This note concerns the archaeal ribonuclease P protein component 2, or possibly one domain of it, as the target of a 63-residue minibinder. The site poses a mixed problem. Apolar side chains (F55, I97, F98, I108) lie among lysines (K93, K100, K110, K120), with one acid, E54, at the edge and strand backbone open to hydrogen bonding near S111. A binder must cover the greasy patches while answering the charges around them.

Target sequence: MDYSFSVNNMKGKIKPLLPSLRERKRYLAYEVMSKYKFNDAVHVNKVILDAAKEFLGSMGMANAGILALNDKWDKELQRGLLRVNNKHVNNLKASLIFVKNIDGKEAIIKSVGASGILKKTEQNYFN

The starting binder has three helices, with a long aspartate-rich loop between the second and third.

Starting binder sequence: NEIEEIAKKFAKKLKKDGSIEEFKKRIDVVFDDDDDDDDDDDDDAGFLKSLLLEVVEILVEEQ

Here is the predicted structure of the unmutated complex.
Amino acid sequence: MDYSFSVNNMKGKIKPLLPSLRERKRYLAYEVMSKYKFNDAVHVNKVILDAAKEFLGSMGMANAGILALNDKWDKELQRGLLRVNNKHVNNLKASLIFVKNIDGKEAIIKSVGASGILKKTEQNYFN
Amino acid sequence: NEIEEIAKKFAKKLKKDGSIEEFKKRIDVVFDDDDDDDDDDDDDAGFLKSLLLEVVEILVEEQ
């Protein structure tokens, strides 16, 4: 009895029969408004994501699909980028209102703008 | 609808937070009026800002 027959049949056989369902993504540019300068993008984005989780709850956060793009932090502009599912951009924007400080330093997170294309968002809001 | 649900969540959190009038300034800052050149949800963002400001005004008057 050939056990390798079944294993070989699994290799490379399953292709998606449907086009991959594309979840639409938006790239939200935000700016940290503060008299302090923040240099740790990972921490800044963690504070934002924690506020979003508190506002949206666990299910809402799972549905929002928020990805912090830490490598896009601009220290001079104090701007960052978040990727979010298109249907949840407004949920993310609303949650920013509840960020009051970062490490005890007063801050307000401004929604600068959003678009569906990363390069366009960078060109519009990081130049 | 999505905007109404966001406003309900916002109102609930404001009531718990207890510093309702303070958030009026934050809404003005967070919701910049800059338009995106994508046609998705741009009008909704401006409508959301106005609705959240209205929620704050109502809740401040109820205090």
């Amino acid at each position: 009895m050939d056990y390798s027959f079944s294993v070989n049949n699994m290799k490379g056989k399953i292709k998606p029969l449907l086009p991959s369902l594309r979840e639409r993504k938006r790239y939200l540019a935000y700016e940290v408004m503060s008299k302090y300068k923040f240099n740790d993008a990972v921490h800044v984005n963690k504070v934002i994501l924690d506020a979003a989780k508190e506002f949206l709850g666990s299910m809402g956060m799972a549905n929002a699909g928020i990805l912090a793009l830490n490598d896009k932090w601009d220290k001079e502009l104090q701007r960052g980028l978040l990727r979010v599912n298109n249907k949840h951009v407004n949920n993310l924007k609303a949650s920013l209102i509840f960020v009051k400080n970062i490490d005890g330093k007063e801050a307000i997170i401004k929604s600068v703008g959003a678009s569906g294309i990363l390069k366009k968002t960078e060109q519009n809001y990081f130049n | 609808n999505e905007i109404e649900e966001i406003a309900k969540k916002f109102a609930k959190k404001l009531k718990k937070d207890g510093s309702i009038e303070e958030f009026k300034k934050r809404i003005d800052v967070v919701f910049d009026d800059d338009d995106d050149d994508d046609d998705d949800d741009d009008d909704d963002a401006g409508f959301l800002k106005s609705l959240l400001l209205e929620v704050v005004e109502i809740l401040v008057e109820e205090q």

Structures and outcomes alike are computed, not measured, and whether any of these designs really binds is unknown. Each variant is compared with the parent, the best design so far.

### Variant 1: I6→R/L14→G/D17→K/D40→A

In the parent, helix 1 of the binder places I6 against target N90 and N91, L14 lightly near F98, and D17 in a salt bridge with K100. Loop residue D40 touches nothing steadily. The variant is predicted to bind worse, so the parent stays. The pose shifts: R6 hydrogen-bonds to the backbone of E54 and F55, G14 only grazes K100, and K17 and A40 find no steady partner. Binder K9 and K13 lose their packing on F55 and F98. One likely contributor is D17→K, which gives up an opposite-charge pair without gaining another.

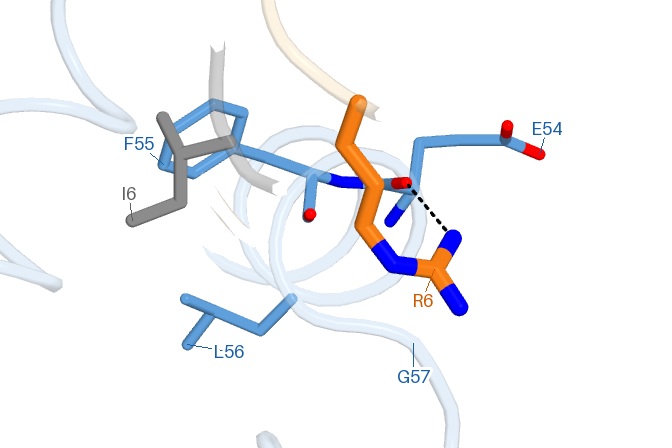
Close-up of I6→R with target residues E54, F55, L56 and G57; the old side chain is gray, the new one orange and the target's residues blue. These views use one predicted model apiece and draw its polar contacts as dashes; only those that persist from model to model count as bonds in the text.

### Variant 2: I6→Q/D37→L

I6 again starts against target N90 and N91, while D37, in the loop, sits at the fringe of K120. Together the two mutations are predicted to be strongly deleterious, and the parent is kept. The modelled pose is too uncertain for new contacts to be read. Leucine at 37 probably suits a lysine-rich edge less well than an acid does, but the pair does not show which mutation matters more.

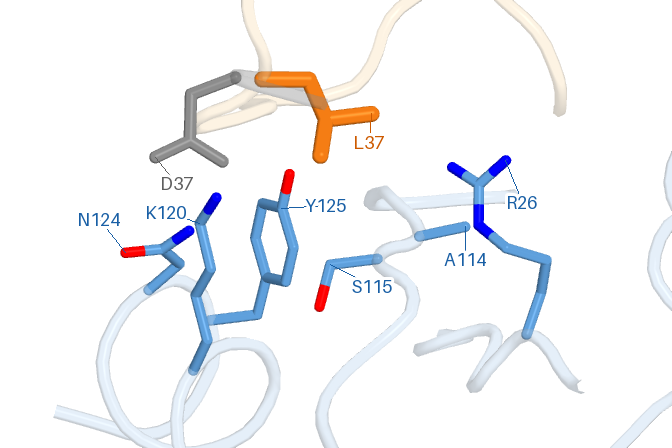
Close-up of D37→L, laid onto the earlier design's pose, with target residues R26, A114, S115, K120, N124 and Y125.

### Variant 3: V30→A/D44→E

V30, in helix 2, lies against target L96 and I97, and its backbone hydrogen-bonds with that of S111. D44, in helix 3, lightly meets N90. This variant is a better predicted binder and becomes the parent. A30 keeps only light contacts around I97 and S111, and E44 stays near N90. Nearby, binder R26 now also packs against I97 and I108, and V29 moves from I108 to M33. A smaller residue at 30 may let these neighbors settle closer, though D44→E could share the credit.

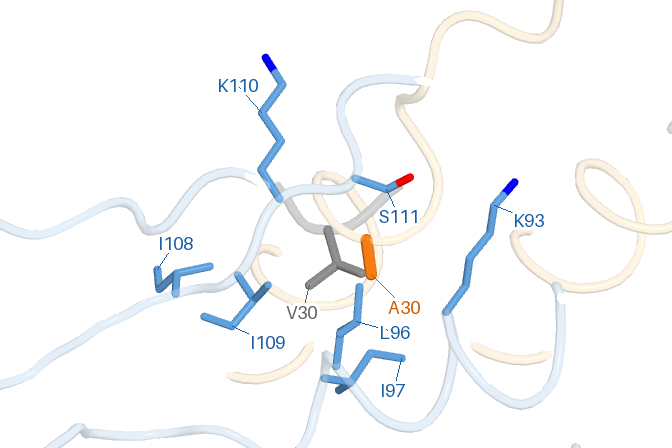
Close-up of V30→A with target residues K93, L96, I97, I108, I109, K110 and S111.

### Variant 4: E22→I/R26→L/I27→L/A30→P

All four mutations fall in helix 2. R26 hydrogen-bonds to the target backbone at V99 and A107 and covers I97, K100 and I108; I27 rests on I97; A30 makes light contacts; E22 has no steady partner. A large predicted loss follows, and the parent stands. No trustworthy pose remains to describe. Leucine cannot make arginine's polar bonds, which is a plausible part of the loss, but four changes together leave the cause open.

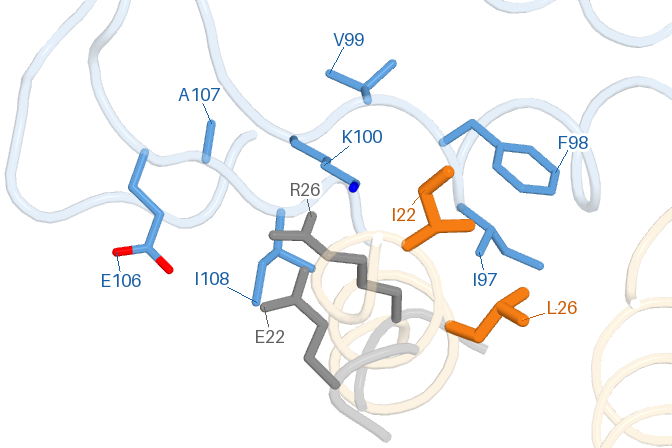
Close-up of R26→L and E22→I, laid onto the earlier design's pose, with target residues I97, F98, V99, K100, E106, A107 and I108.

### Variant 5: K9→I/I27→V/D33→P/D37→L

Here K9 packs on target F55 and I27 on I97. Two loop acids pair with bases: D33 with target K93, and D37 with target R26. The combination is predicted to destabilize the complex severely, so the parent is unchanged. The new arrangement cannot be modelled with confidence. Removing two negative charges that face positive ones is a likely contributor, not a proven one.

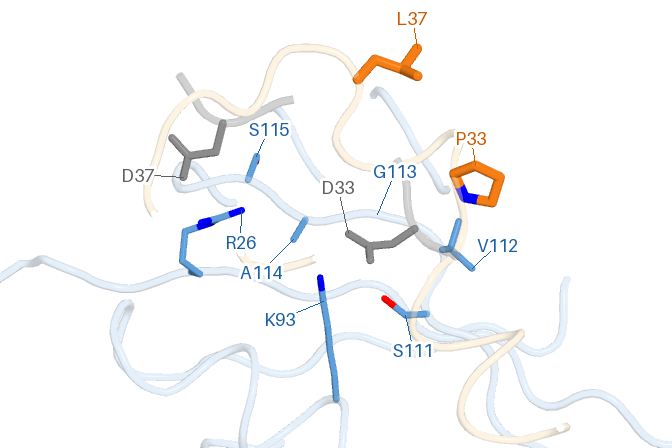
Close-up of D37→L and D33→P, laid onto the earlier design's pose, with target residues R26, K93, S111, V112, G113, A114 and S115.

### Variant 6: D41→E

D41 lies in the loop and has no steady contact with the target. The mutation is predicted to be neutral, and the parent carries on. E41 also makes no steady contact; elsewhere, binder D36 gains packing on S115 while L14 loses F98. The unchanged charge at a position without a partner probably explains the small effect.

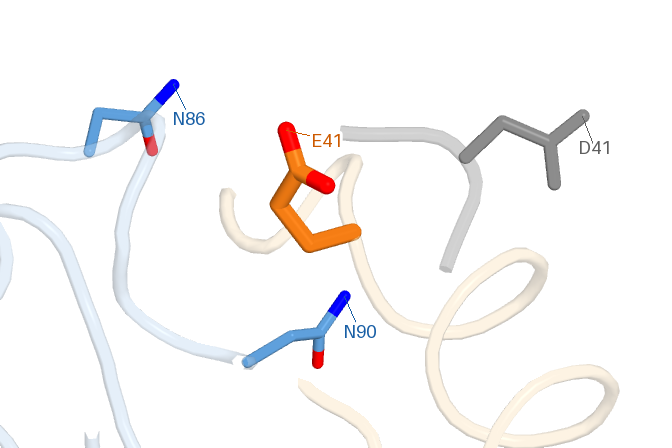
Close-up of D41→E, with the old binder laid onto the new pose, and target residues N86 and N90.

### Variant 7: D17→R/A45→S

D17 forms a salt bridge with target K100, and A45, in helix 3, lightly touches N90 and K93. The pair is predicted to stabilize the complex, and this variant becomes the parent. R17 turns to the opposite charge of E54 and also packs on F98, while S45 hydrogen-bonds to K93. Binder R26 adds a hydrogen bond to the backbone of I97, although L14 loses F98. The new pairing with E54 likely helps, but the serine's share cannot be separated.

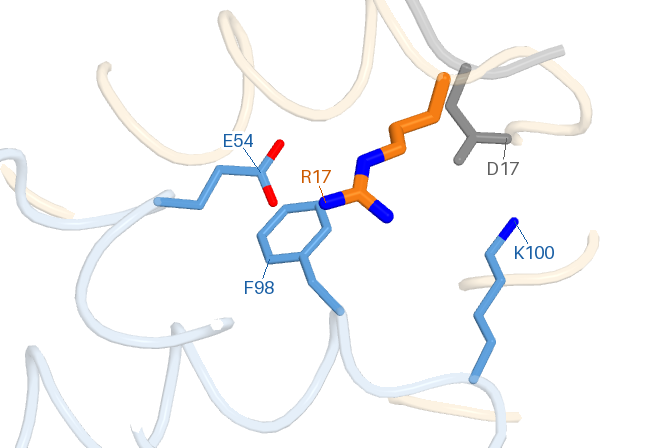
Close-up of D17→R with target residues E54, F98 and K100.

### Variant 8: I6→G/S45→Y

I6 covers target N90 and N91, and S45 hydrogen-bonds to K93. With both replaced, the variant is predicted to bind far worse, and the parent remains. Its pose is not reliable enough to assign contacts. Glycine has no side chain to cover the two asparagines, a probable cost, but S45→Y may be as much to blame.

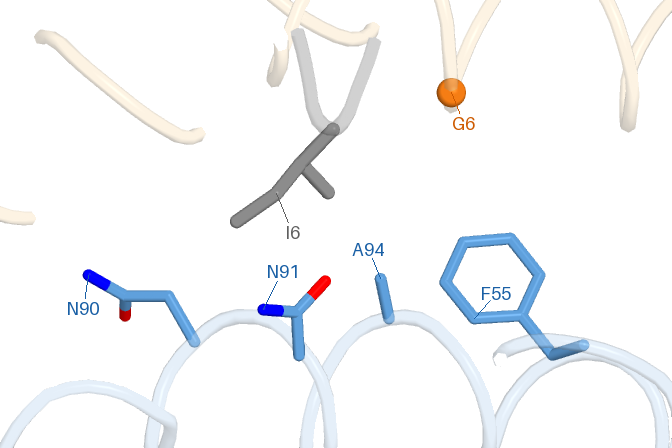
Close-up of I6→G, laid onto the earlier design's pose, with target residues F55, N90, N91 and A94.

### Variant 9: R26→L

This mutation tests R26 alone. The arginine hydrogen-bonds to the target backbone at I97, V99 and A107 and packs on K100 and I108. Its loss is predicted to be highly deleterious, so R26 stays in the parent. No dependable pose is available for L26. Leucine has the bulk to pack but not the polarity to hydrogen-bond, which is the likeliest reason.

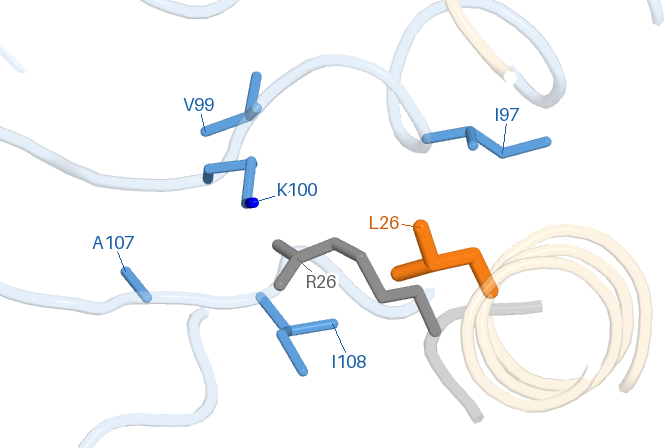
Close-up of R26→L with target residues I97, V99, K100, A107 and I108.

### Variant 10: F23→V

F23, in helix 2, spreads over target I97, F98 and K100. Replacing it brings a predicted loss, and the parent is retained. V23 has no steady contact, and the pose shifts. The salt bridges from binder R17 to E54 and from binder E22 to K100 both disappear, and E22 ends near E106, a like charge. Valine is probably too small to hold this patch.

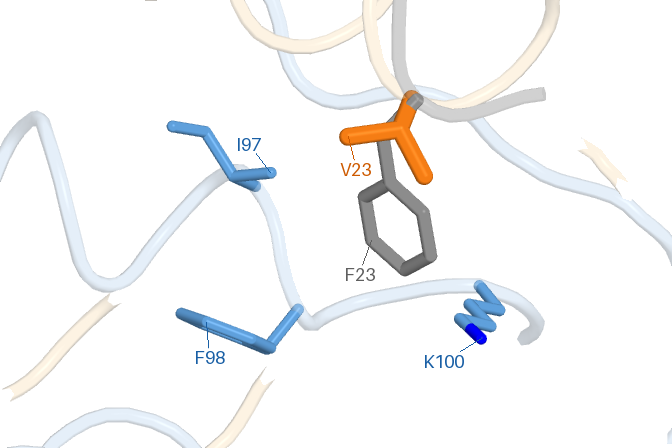
Close-up of F23→V with target residues I97, F98 and K100.

### Variant 11: D32→P

D32, at the start of the loop, packs on target K110 and forms a salt bridge with it. The variant is a better predicted binder and becomes the parent. P32 only brushes K110, S111 and V112, and the salt bridge is gone. The contacts therefore do not explain the gain.

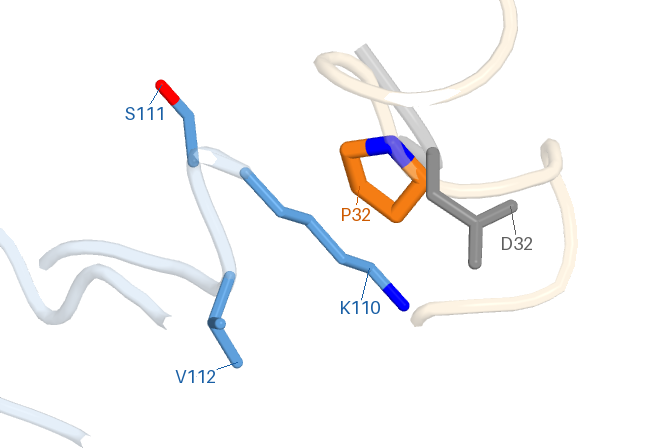
Close-up of D32→P with target residues K110, S111 and V112.

### Variant 12: I6→V/K9→T/F23→Y/D38→P

I6 lies on target N90 and N91, K9 on F55, and F23 on I97, F98 and K100; D38 has no steady contact. The four mutations together are predicted to be beneficial, and the variant becomes the parent. V6, T9 and Y23 keep the same target partners as the residues they replace, P38 still has none, and binder L14 regains F98. Those contacts account for little of the gain, and no single mutation can claim it.

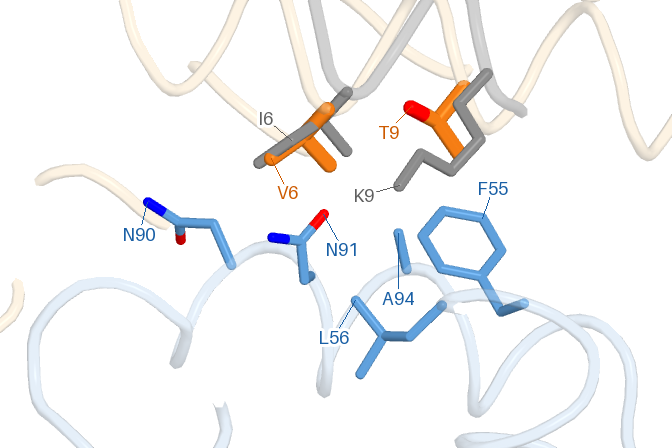
Close-up of I6→V and K9→T with target residues F55, L56, N90, N91 and A94.

### Variant 13: V29→L/G46→A

V29 packs on target M33 and I108, whereas G46, in helix 3, meets nothing steadily. The outcome is predicted to be about even, so the parent is kept. L29 holds I108, trades M33 for K110 and gains a backbone hydrogen bond with S111. The pose shifts, however, and binder E22 loses its salt bridge with K100. These gains and losses may roughly cancel.

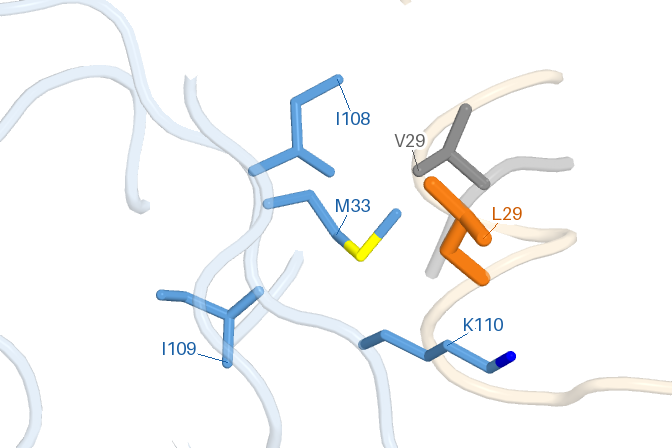
Close-up of V29→L with target residues M33, I108, I109 and K110.

### Variant 14: R17→V/R26→D

R17 pairs with target E54 and packs on F98; R26 holds the backbone of I97, V99 and A107. The double mutation is predicted to destabilize the complex greatly, and the parent stays. V17 has no steady contact. D26 forms a salt bridge with K100 but loses the backbone hydrogen bonds, and one charge pair probably cannot replace them.

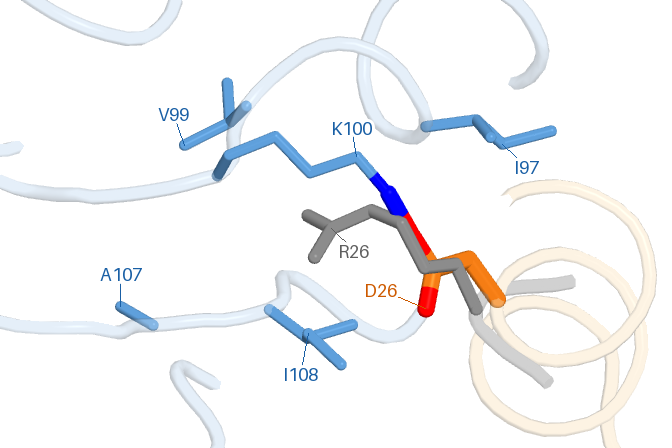
Close-up of R26→D with target residues I97, V99, K100, A107 and I108.

### Variant 15: F10→V/R26→H

F10, in helix 1, covers target F55, I97 and F98, and R26 makes its three backbone hydrogen bonds. The variant is a poorer predicted binder, leaving the parent in place. V10 keeps only F55. H26 still packs on I97, K100 and I108 but hydrogen-bonds only to the backbone of V99. Smaller or shorter side chains probably cover less at both positions, and their shares cannot be separated.

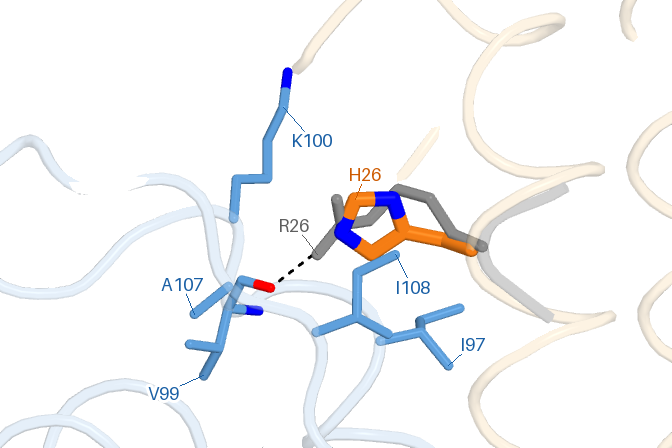
Close-up of R26→H with target residues I97, V99, K100, A107 and I108.

### Variant 16: E2→A/S45→Y

E2, near the start of helix 1, grazes target K87 and N90, and S45 lightly meets K93. Together these mutations are predicted to be severely deleterious, and the parent is not replaced. A2 loses its contact, and Y45 touches K93 no more firmly than serine did. The pose shifts, and binder L14 loses F98. These modest changes do not explain so large a predicted loss.

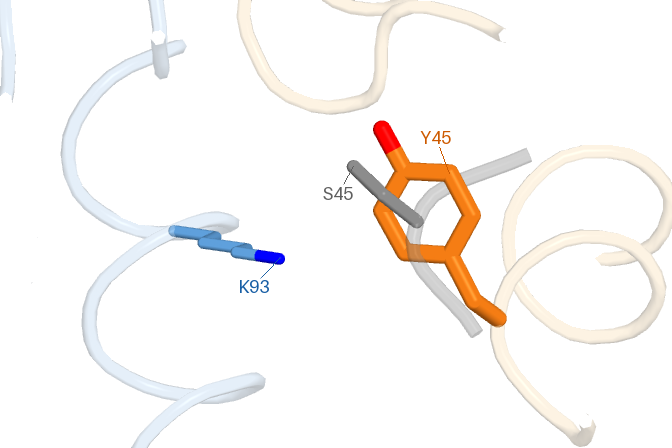
Close-up of S45→Y with target residue K93.

### The best design

The best design overall is variant 12, which is predicted to bind far better than the starting binder. It carries I6→V, K9→T, D17→R, F23→Y, V30→A, D32→P, D38→P, D44→E and A45→S.

Final binder sequence: NEIEEVAKTFAKKLKKRGSIEEYKKRIDVAFPDDDDDPDDDDDESGFLKSLLLEVVEILVEEQ

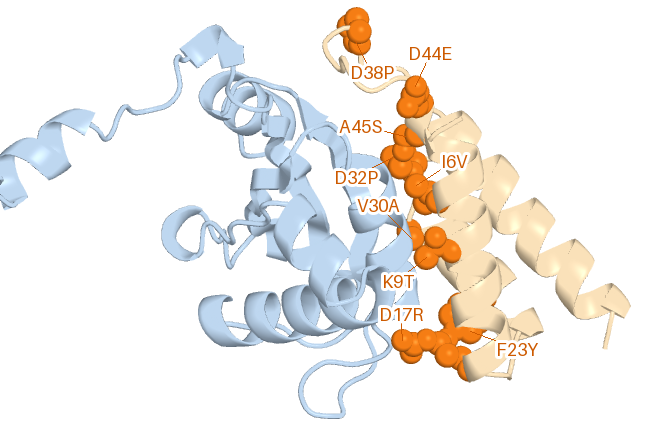
The whole final complex, with the target pale blue, the binder pale orange and the side chains that differ from the start shown as orange spheres.

### What this target wants from a binder

The predictions favor an arginine at binder position 26 above all. Leucine alone there is far worse, and no variant with aspartate or histidine improves. Position 23 needs a large aromatic: phenylalanine and tyrosine both serve, while valine alone loses the patch around I97 and F98. Position 10 probably wants an aromatic too, though its only test came with a change at 26.

At position 6, a branched apolar residue is the safer choice beside N90 and N91. Isoleucine and valine both appear in good designs, while arginine, glutamine and glycine appear only in losing combinations. At position 17, arginine facing E54 looks favorable; lysine and valine, which find no steady partner, occur only in poorer variants.

Position 30 accepts a small alanine, and position 29 tolerates valine or leucine. In the loop, acids facing K93 and target R26 seem worth keeping, since D37→L occurs only in far worse combinations. Yet not every acid is needed: proline at 32 is favored on its own. At position 45, serine is compatible with the best design, while tyrosine is best avoided, having appeared only in two far worse pairs.